User: The target is a HIT domain-containing protein from Pseudomonadota, possibly one domain of it, and the binder is a 76-residue minibinder.

Target: MIRAVTIALLLAACAPQARLQALPAAVAGSYDLQNPFAKIIRGELPAAKVYEDEYVLAFMDHAPLTPGHVLVISKTSRARNLLEMSPRDLTRIMNVARRVARAQLVALAPDGIDGNRVEQNIGGAQSVFHLHVHVVPHRRGQWATVQKPTPLAERQAMAARLAAAMD

Starting binder: SDEEREDRAENRRQAIRVARRAEAALASRGSPLTIDFSAIDGRPGSGLKLTRAQDRQLARDDPVLYEEVYAYFVRT

Structure prediction before any mutation:
């Protein structure tokens, strides 16, 4: 009886122990339910949505680096960064991120877009601590570095254009 | 580049306008907002911070203005 419980606890401890190793101090922290992306998921802050399903939301960045800049987030994971997210949830997000990247290349080719930047920032490079994948349209020879706050209505028009090009 | 400097200057002018509107809206509810105008430089994420109470109040009372504050003062 006691030994059977001990065996079960050891098996559980071995499997989760690899996943329970402490993150480096530079990226350690807790999830804040009042972050802007949590608010967007709850409907407390509007977003210009490109794609949404049960698990994933893709929406326009409010201050795009390039017109058509999209963020892709999990609706069901509280992972703050790439180091915290399960492989299954990461697969769901990245499958949507690549569909967004394709939609940008198709819809924005007339605008001179011929590539994408796909980035996930961690720790000191991050300011909203809800994992988000940036999918940024790229024009050859123009590495964008200045964010441009953009009105919601303009973001909604771009979102509709990208949504129409989604696979 | 000159284009990037012009974009940042326009961002700064609009951020100041949004900050003053937020200040006026919160002041009318007895909730003064502290704005560091010297920190508003045309990049998102500097110069304006809402307390939790101010954040909820503005989101409830003026969701259009609240979204503008998000657009100019939250870095992603």
């Amino acid at each position: 009886m006691i030994r059977a419980v001990t065996i079960a606890l050891l098996l559980a401890a071995c499997a989760p122990q690899a996943r329970l190793q402490a993150l480096p101090a530079a990226v350690a922290g807790s999830y804040d339910l009042q972050n802007p992306f949590a608010k967007i998921i709850r409907g407390e802050l509007p977003a210009a949505k490109v794609y949404e399903d049960e698990y994933v939301l893709a929406f326009m960045d409010h201050a795009p680096l390039t017109p058509g800049h999209v963020l892709v987030i999990s609706k069901t994971s509280r992972a703050r960064n790439l180091l915290e997210m399960s492989p299954r949830d990461l697969t769901r997000i990245m499958n949507v991120a690549r569909r967004v990247a394709r939609a940008q290349l198709v819809a924005l080719a007339p605008d001179g877009i011929d590539g994408n930047r796909v980035e996930q920032n961690i720790g000191g490079a991050q300011s909203v601590f809800h994992l988000h994948v940036h999918v940024v349209p790229h024009r050859r020879g123009q590495w964008a570095t200045v964010q441009k706050p953009t009105p919601l209505a303009e973001r909604q028009a771009m979102a509709a254009r990208l949504a129409a090009a989604m696979d | 580049s000159d284009e990037e400097r012009e974009d940042r200057a326009e961002n700064r002018r609009q951020a100041i306008r949004v900050a003053r509107r937020a200040e006026a809206a919160l002041a009318s509810r007895g909730s003064p907002l502290t704005i560091d105008f010297s920190a508003i430089d045309g990049r998102p994420g500097s110069g304006l911070k809402l307390t939790r109470a101010q954040d909820r109040q503005l989101a409830r009372d003026d969701p259009v203005l609240y979204e503008e504050v998000y657009a100019y003062f939250v870095r992603t």

What is the site like?

Model: It combines target helix residues such as Pro36, Lys39 and Arg155, strand residues Leu71 and His134, and loops carrying His62 and Thr145 through Pro149. All structures and binding outcomes here are predictions from modeled complexes, not measurements.

User: With the starting binder as the reference, does Asn11 to His strengthen its hold?

Model: No, predicted binding gets weaker. Asn11 hydrogen-bonds to the backbone of target Gln147. His rests against target Lys148 and Pro149 instead, and binder Glu4 loses its contacts, suggesting that the original bond positions the first helix.

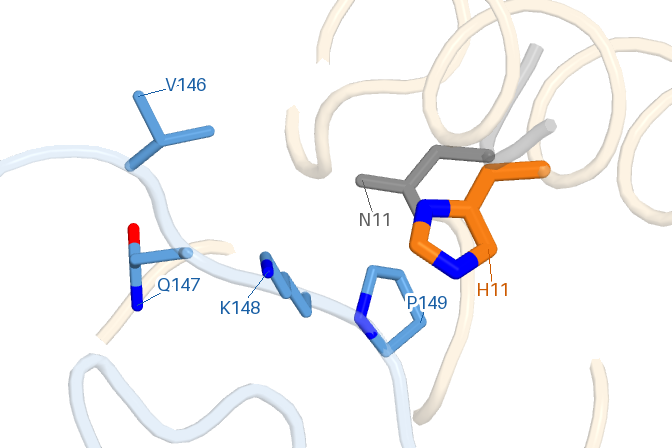
Asn11 to His near target Gln147, Lys148 and Pro149, with the old side chain gray, the new one orange and target residues blue. Each close-up shows one of several predicted models, with close polar atoms joined by dashes; the discussion ignores those that don't recur across predictions.

User: Does a design with Glu4 to Trp, Arg52 to Met and Glu67 to Gln bind more tightly than the reference?

Model: No, binding is predicted to be weaker. Trp4 gives up contacts with target Thr145 and Val146, and Met52 makes no lasting contact. Neutral Gln67 lies against target Leu45 and Pro46 but loses the salt bridge to Arg155. Any of these could contribute.

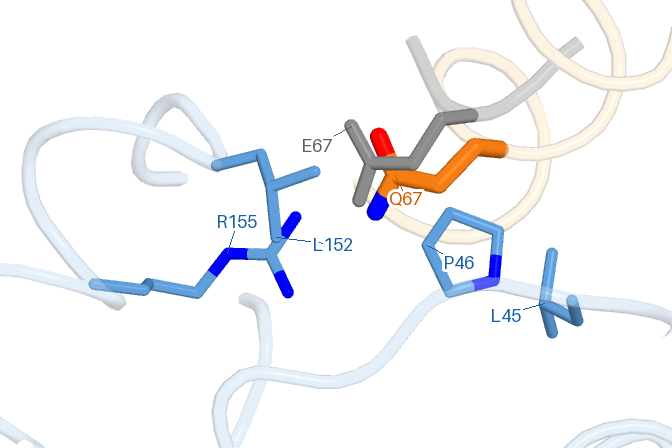
Glu67 to Gln beside target Leu45, Pro46 and Arg155.

User: Rate Pro44 to Tyr, Tyr70 to Gln and Thr76 to Asp: helps, hurts or neutral?

Model: The combination hurts predicted binding badly. No reliable complex emerges, so the new contacts are unknown. Originally, Pro44 touches target Gln147, Tyr70 covers target Pro36, Leu45 and His62, and Thr76 hydrogen-bonds to target Asp61, which might repel an Asp.

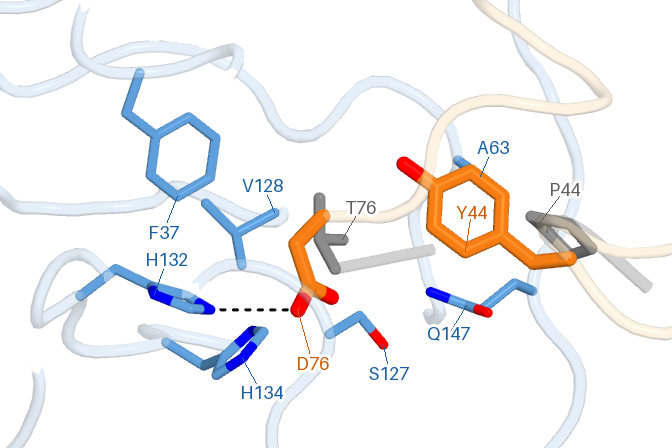
Thr76 to Asp and Pro44 to Tyr, with target Phe37, His132, His134 and Gln147.

User: Would swapping the reference for the Glu67 to Asp design improve our hit?

Model: Yes, a large predicted improvement, making this the reference. On the third helix, Asp67 keeps the contact with target Pro46 and the salt bridge to Arg155, and adds a hydrogen bond to His62. The shorter acid seems better placed to reach both polar partners, although binder Tyr70, Val74 and Thr76 each lose a contact with that histidine.

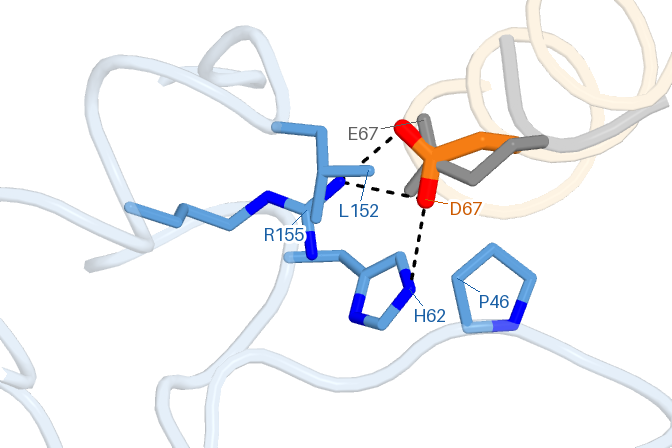
Glu67 to Asp among target Pro46, His62 and Arg155.

User: Does Ala71 to Ser strengthen binding?

Model: No, predicted binding stays roughly where it was, and Ala stays. Ala71 sits against target His62 and Pro149, while Ser touches only His62. Another small residue appears to be tolerated.

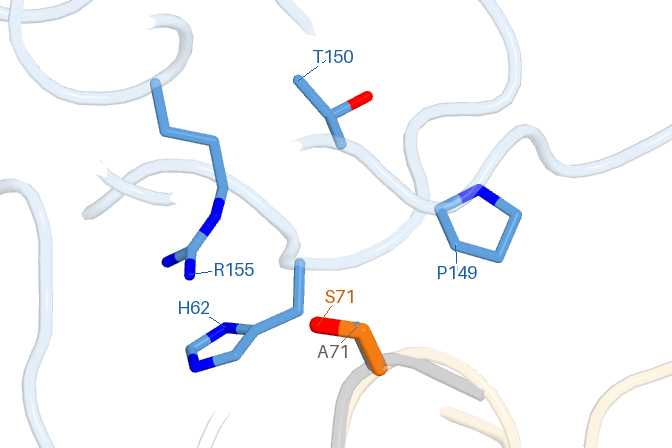
Ala71 to Ser near target His62 and Pro149.

User: Do Arg8 to Trp, Pro44 to Asn and Asp67 to Trp give tighter binding?

Model: No, the modeled binding is far weaker. Trp8 leans on target Val146, while Asn44 loses target Gln147. Trp67 spreads across target Pro36, Ile40, Leu45, Pro46 and His62 but sacrifices the Arg155 salt bridge and His62 hydrogen bond. Extra nonpolar contact may be a poor replacement for those.

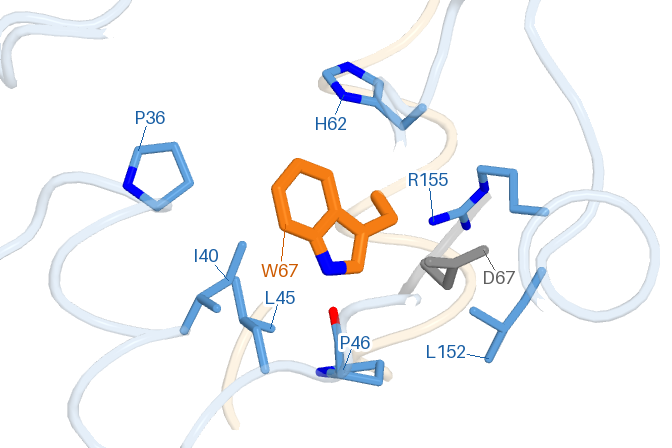
Asp67 to Trp with target Leu45, Pro46, His62 and Arg155.

User: How do Asp55 to Lys, Ala71 to Leu and Thr76 to Gln rate?

Model: They hurt severely in the prediction, leaving no trustworthy pose. Lys55 would turn a salt bridge with target Lys39 into a meeting of like charges, and both other substitutions enlarge small interface residues. Their effects cannot be separated.

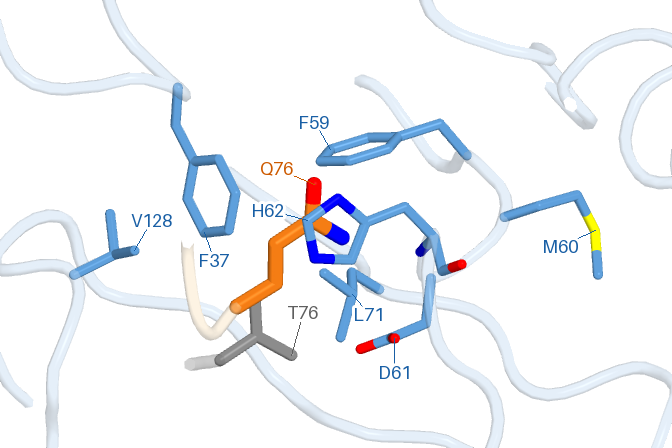
Thr76 to Gln near target Phe37, Asp61 and Leu71.

User: Would Ala22 to Leu, Tyr70 to Ile and Ala71 to Ser improve on the reference?

Model: Yes, a predicted improvement, and all three carry forward. Position 22 has no stable target contact either way. Ile70 keeps target Pro36 and His62 but releases Leu45, and Ser71 now hydrogen-bonds to the target's His62 backbone. Binder Arg52 also gains a salt bridge to target Asp32. Since Ser71 alone was neutral, the gain probably involves the other substitutions.

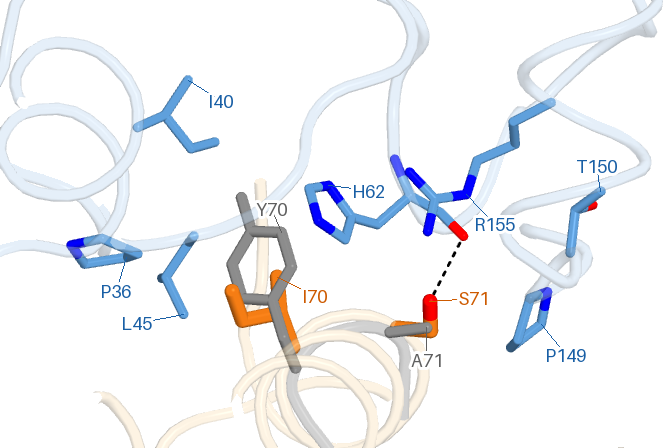
Ala71 to Ser and Tyr70 to Ile around target Pro36, His62 and Pro149.

User: Do Asp55 to Tyr, Tyr66 to Leu and Ile70 to Thr strengthen the hold?

Model: No, it is expected to weaken. Tyr55 lies against target Lys39 and Leu45 without the former salt bridge. Leu66 loses target Lys39, and Thr70 loses target Pro36. Both charge pairing and nonpolar coverage shrink, and either could matter.

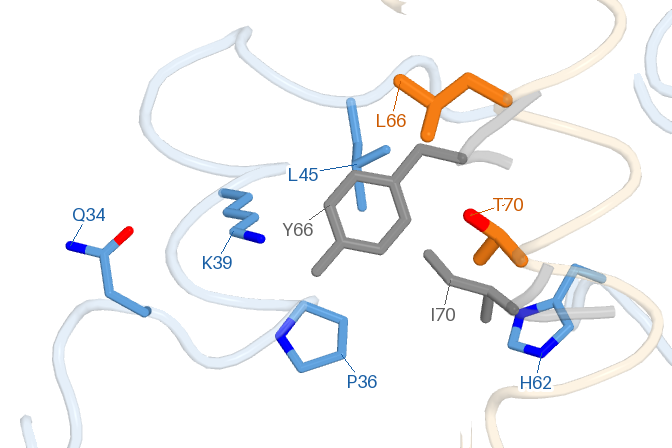
Ile70 to Thr and Tyr66 to Leu near target Pro36, Lys39 and Leu45.

User: Does the Ser71 to Val design bind more tightly?

Model: No, its predicted binding is much weaker. Val still touches target His62 and Pro149 but cannot make the serine's hydrogen bond, and binder Asp67 loses target Pro46. Ala lacked that bond too and matched Ser earlier, so branched bulk is the likelier problem.

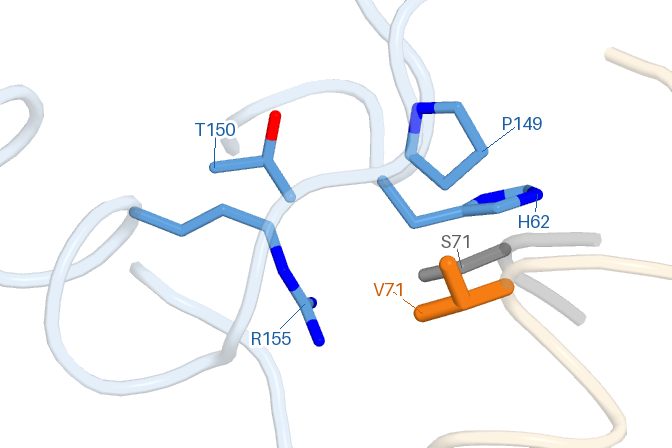
Ser71 to Val beside target His62 and Pro149.

User: Rate Pro44 to Gln, Asp67 to Ala and Tyr72 to Leu.

Model: This design hurts predicted binding greatly. Gln44 makes firmer contact with target Gln147, and Leu72 still meets target Pro149. Ala67 only grazes target Leu45, abandoning Pro46, His62 and Arg155. That is the most plausible cause, though it is not isolated.

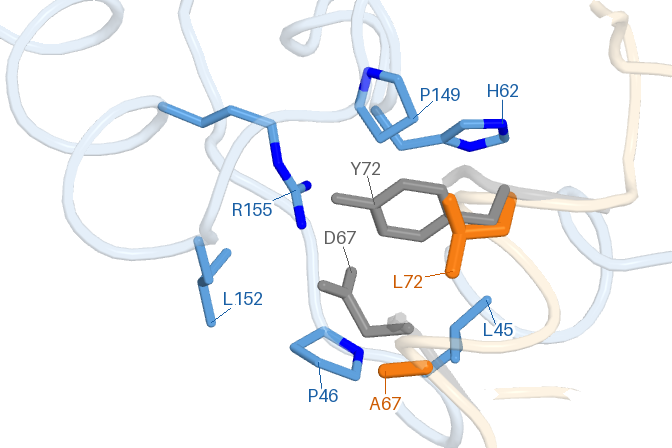
Asp67 to Ala and Tyr72 to Leu with target His62, Pro149 and Arg155.

User: Would switching to Arg56 to Glu, Tyr72 to Arg and Thr76 to Gln be an improvement?

Model: No, a major predicted setback. Glu56 loses target Gln34, while Arg72 stays against target Pro149. At the binder's tip, Gln76 gains target His62 and Leu71 but drops the hydrogen bonds to Asp61, His132 and His134. The longer side chain may unseat the terminus.

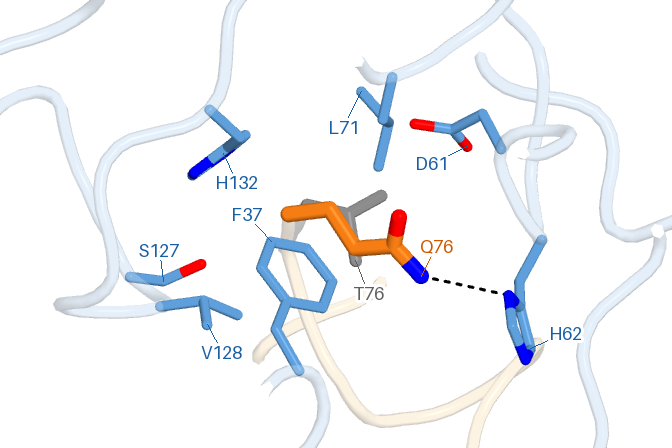
Thr76 to Gln among target Phe37, Asp61, His62 and His132.

User: Do Phe37 to Tyr, Val64 to Ala and Ser71 to Gly strengthen binding?

Model: Yes, predicted binding strengthens, and this becomes the reference. Binder positions 37 and 64 make no persistent target contact before or after. Gly71 gives up the hydrogen bond and just brushes target His62, Ala63 and Pro149. It may relieve crowding, but the contacts do not explain the gain.

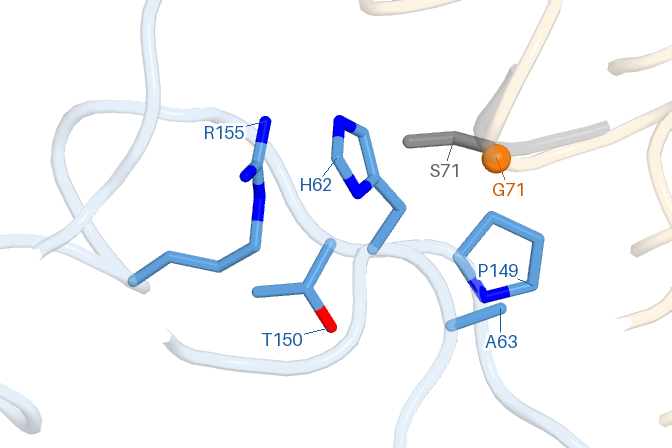
Ser71 to Gly near target His62, Ala63 and Pro149.

User: Does Ala59 to Gln make a tighter binder?

Model: No, modeled binding is weaker. Ala59, on the second helix, simply rests on target Lys39. Gln adds hydrogen bonds to that lysine and the target's Glu44 backbone, and touches Leu45. However, binder Tyr66 trades its packing on target Lys39 for a hydrogen bond, and binder Asp67 loses target Pro46. Disturbing these neighbors may outweigh the new bonds.

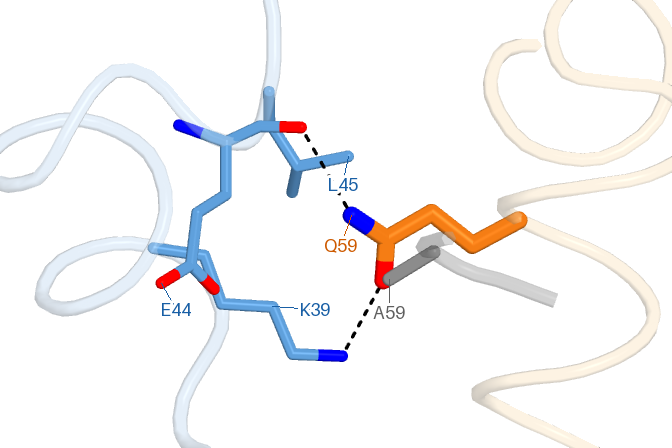
Ala59 to Gln with target Lys39, Glu44 and Leu45.

User: Do Asp67 to Trp, Tyr72 to Lys and Arg75 to Ser help, hurt or make no difference?

Model: They hurt predicted binding heavily, and the binder adopts a different pose. Trp67 finds nonpolar contacts but none with target Arg155. Lys72 leaves target Pro149, and Ser75 loses the hydrogen bonds to target Gly124, Gln126 and Ser127. Several likely anchors go at once.

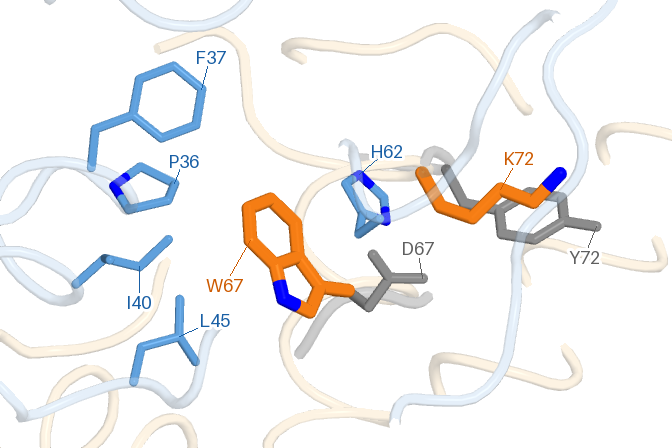
Asp67 to Trp and Tyr72 to Lys near target Pro36, Phe37 and His62, with the old binder laid onto the new pose.

User: Would Asn11 to Met, Gly71 to Glu and Tyr72 to Phe improve our hit?

Model: No, a large predicted setback, with a shifted pose. Met11 exchanges the bond to target Gln147 for contact with Lys148 and Pro149, and binder Glu4 detaches, as with His11. Glu71 reaches target Thr150, perhaps pushing the helix aside, while Phe72 keeps target Pro149.

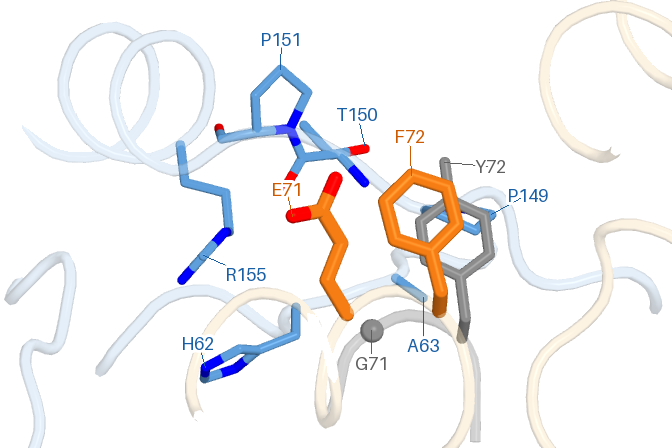
Gly71 to Glu and Tyr72 to Phe near target His62, Pro149 and Thr150.

User: Which design is best overall?

Model: The one combining Ala22 to Leu, Phe37 to Tyr, Val64 to Ala, Glu67 to Asp, Tyr70 to Ile and Ala71 to Gly. Its interface is modeled with confidence, and its predicted binding far exceeds the starting binder's.

Final binder: SDEEREDRAENRRQAIRVARRLEAALASRGSPLTIDYSAIDGRPGSGLKLTRAQDRQLARDDPALYDEVIGYFVRT

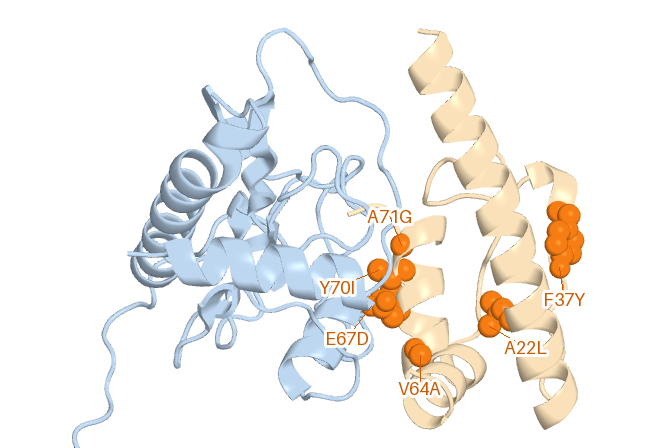
The final complex, with the target pale blue, the binder pale orange and side chains that differ from the start as orange spheres.

User: What does this target want from a binder?

Model: Most clearly, the predictions favor a short acid at binder position 67, reaching target His62 and Arg155. Single substitutions also support Asn11 against the target's Gln147 backbone, Ala at 59 and a small residue at 71.

Evidence from combined substitutions is less direct. It favors Ile70 on target Pro36, Tyr66 on target Leu45 and Tyr72 on target Pro149. It also supports charge pairs, Asp55 with target Lys39 and Arg52 with target Asp32, and a tail with Arg75 bonding to the target's Gly124 to Ser127 loop and Thr76 to target Asp61, His132 and His134.

The predictions argue against removing the charge at 67, adding bulk at 59, 71 or 76, and trading well-placed polar bonds for broader contact.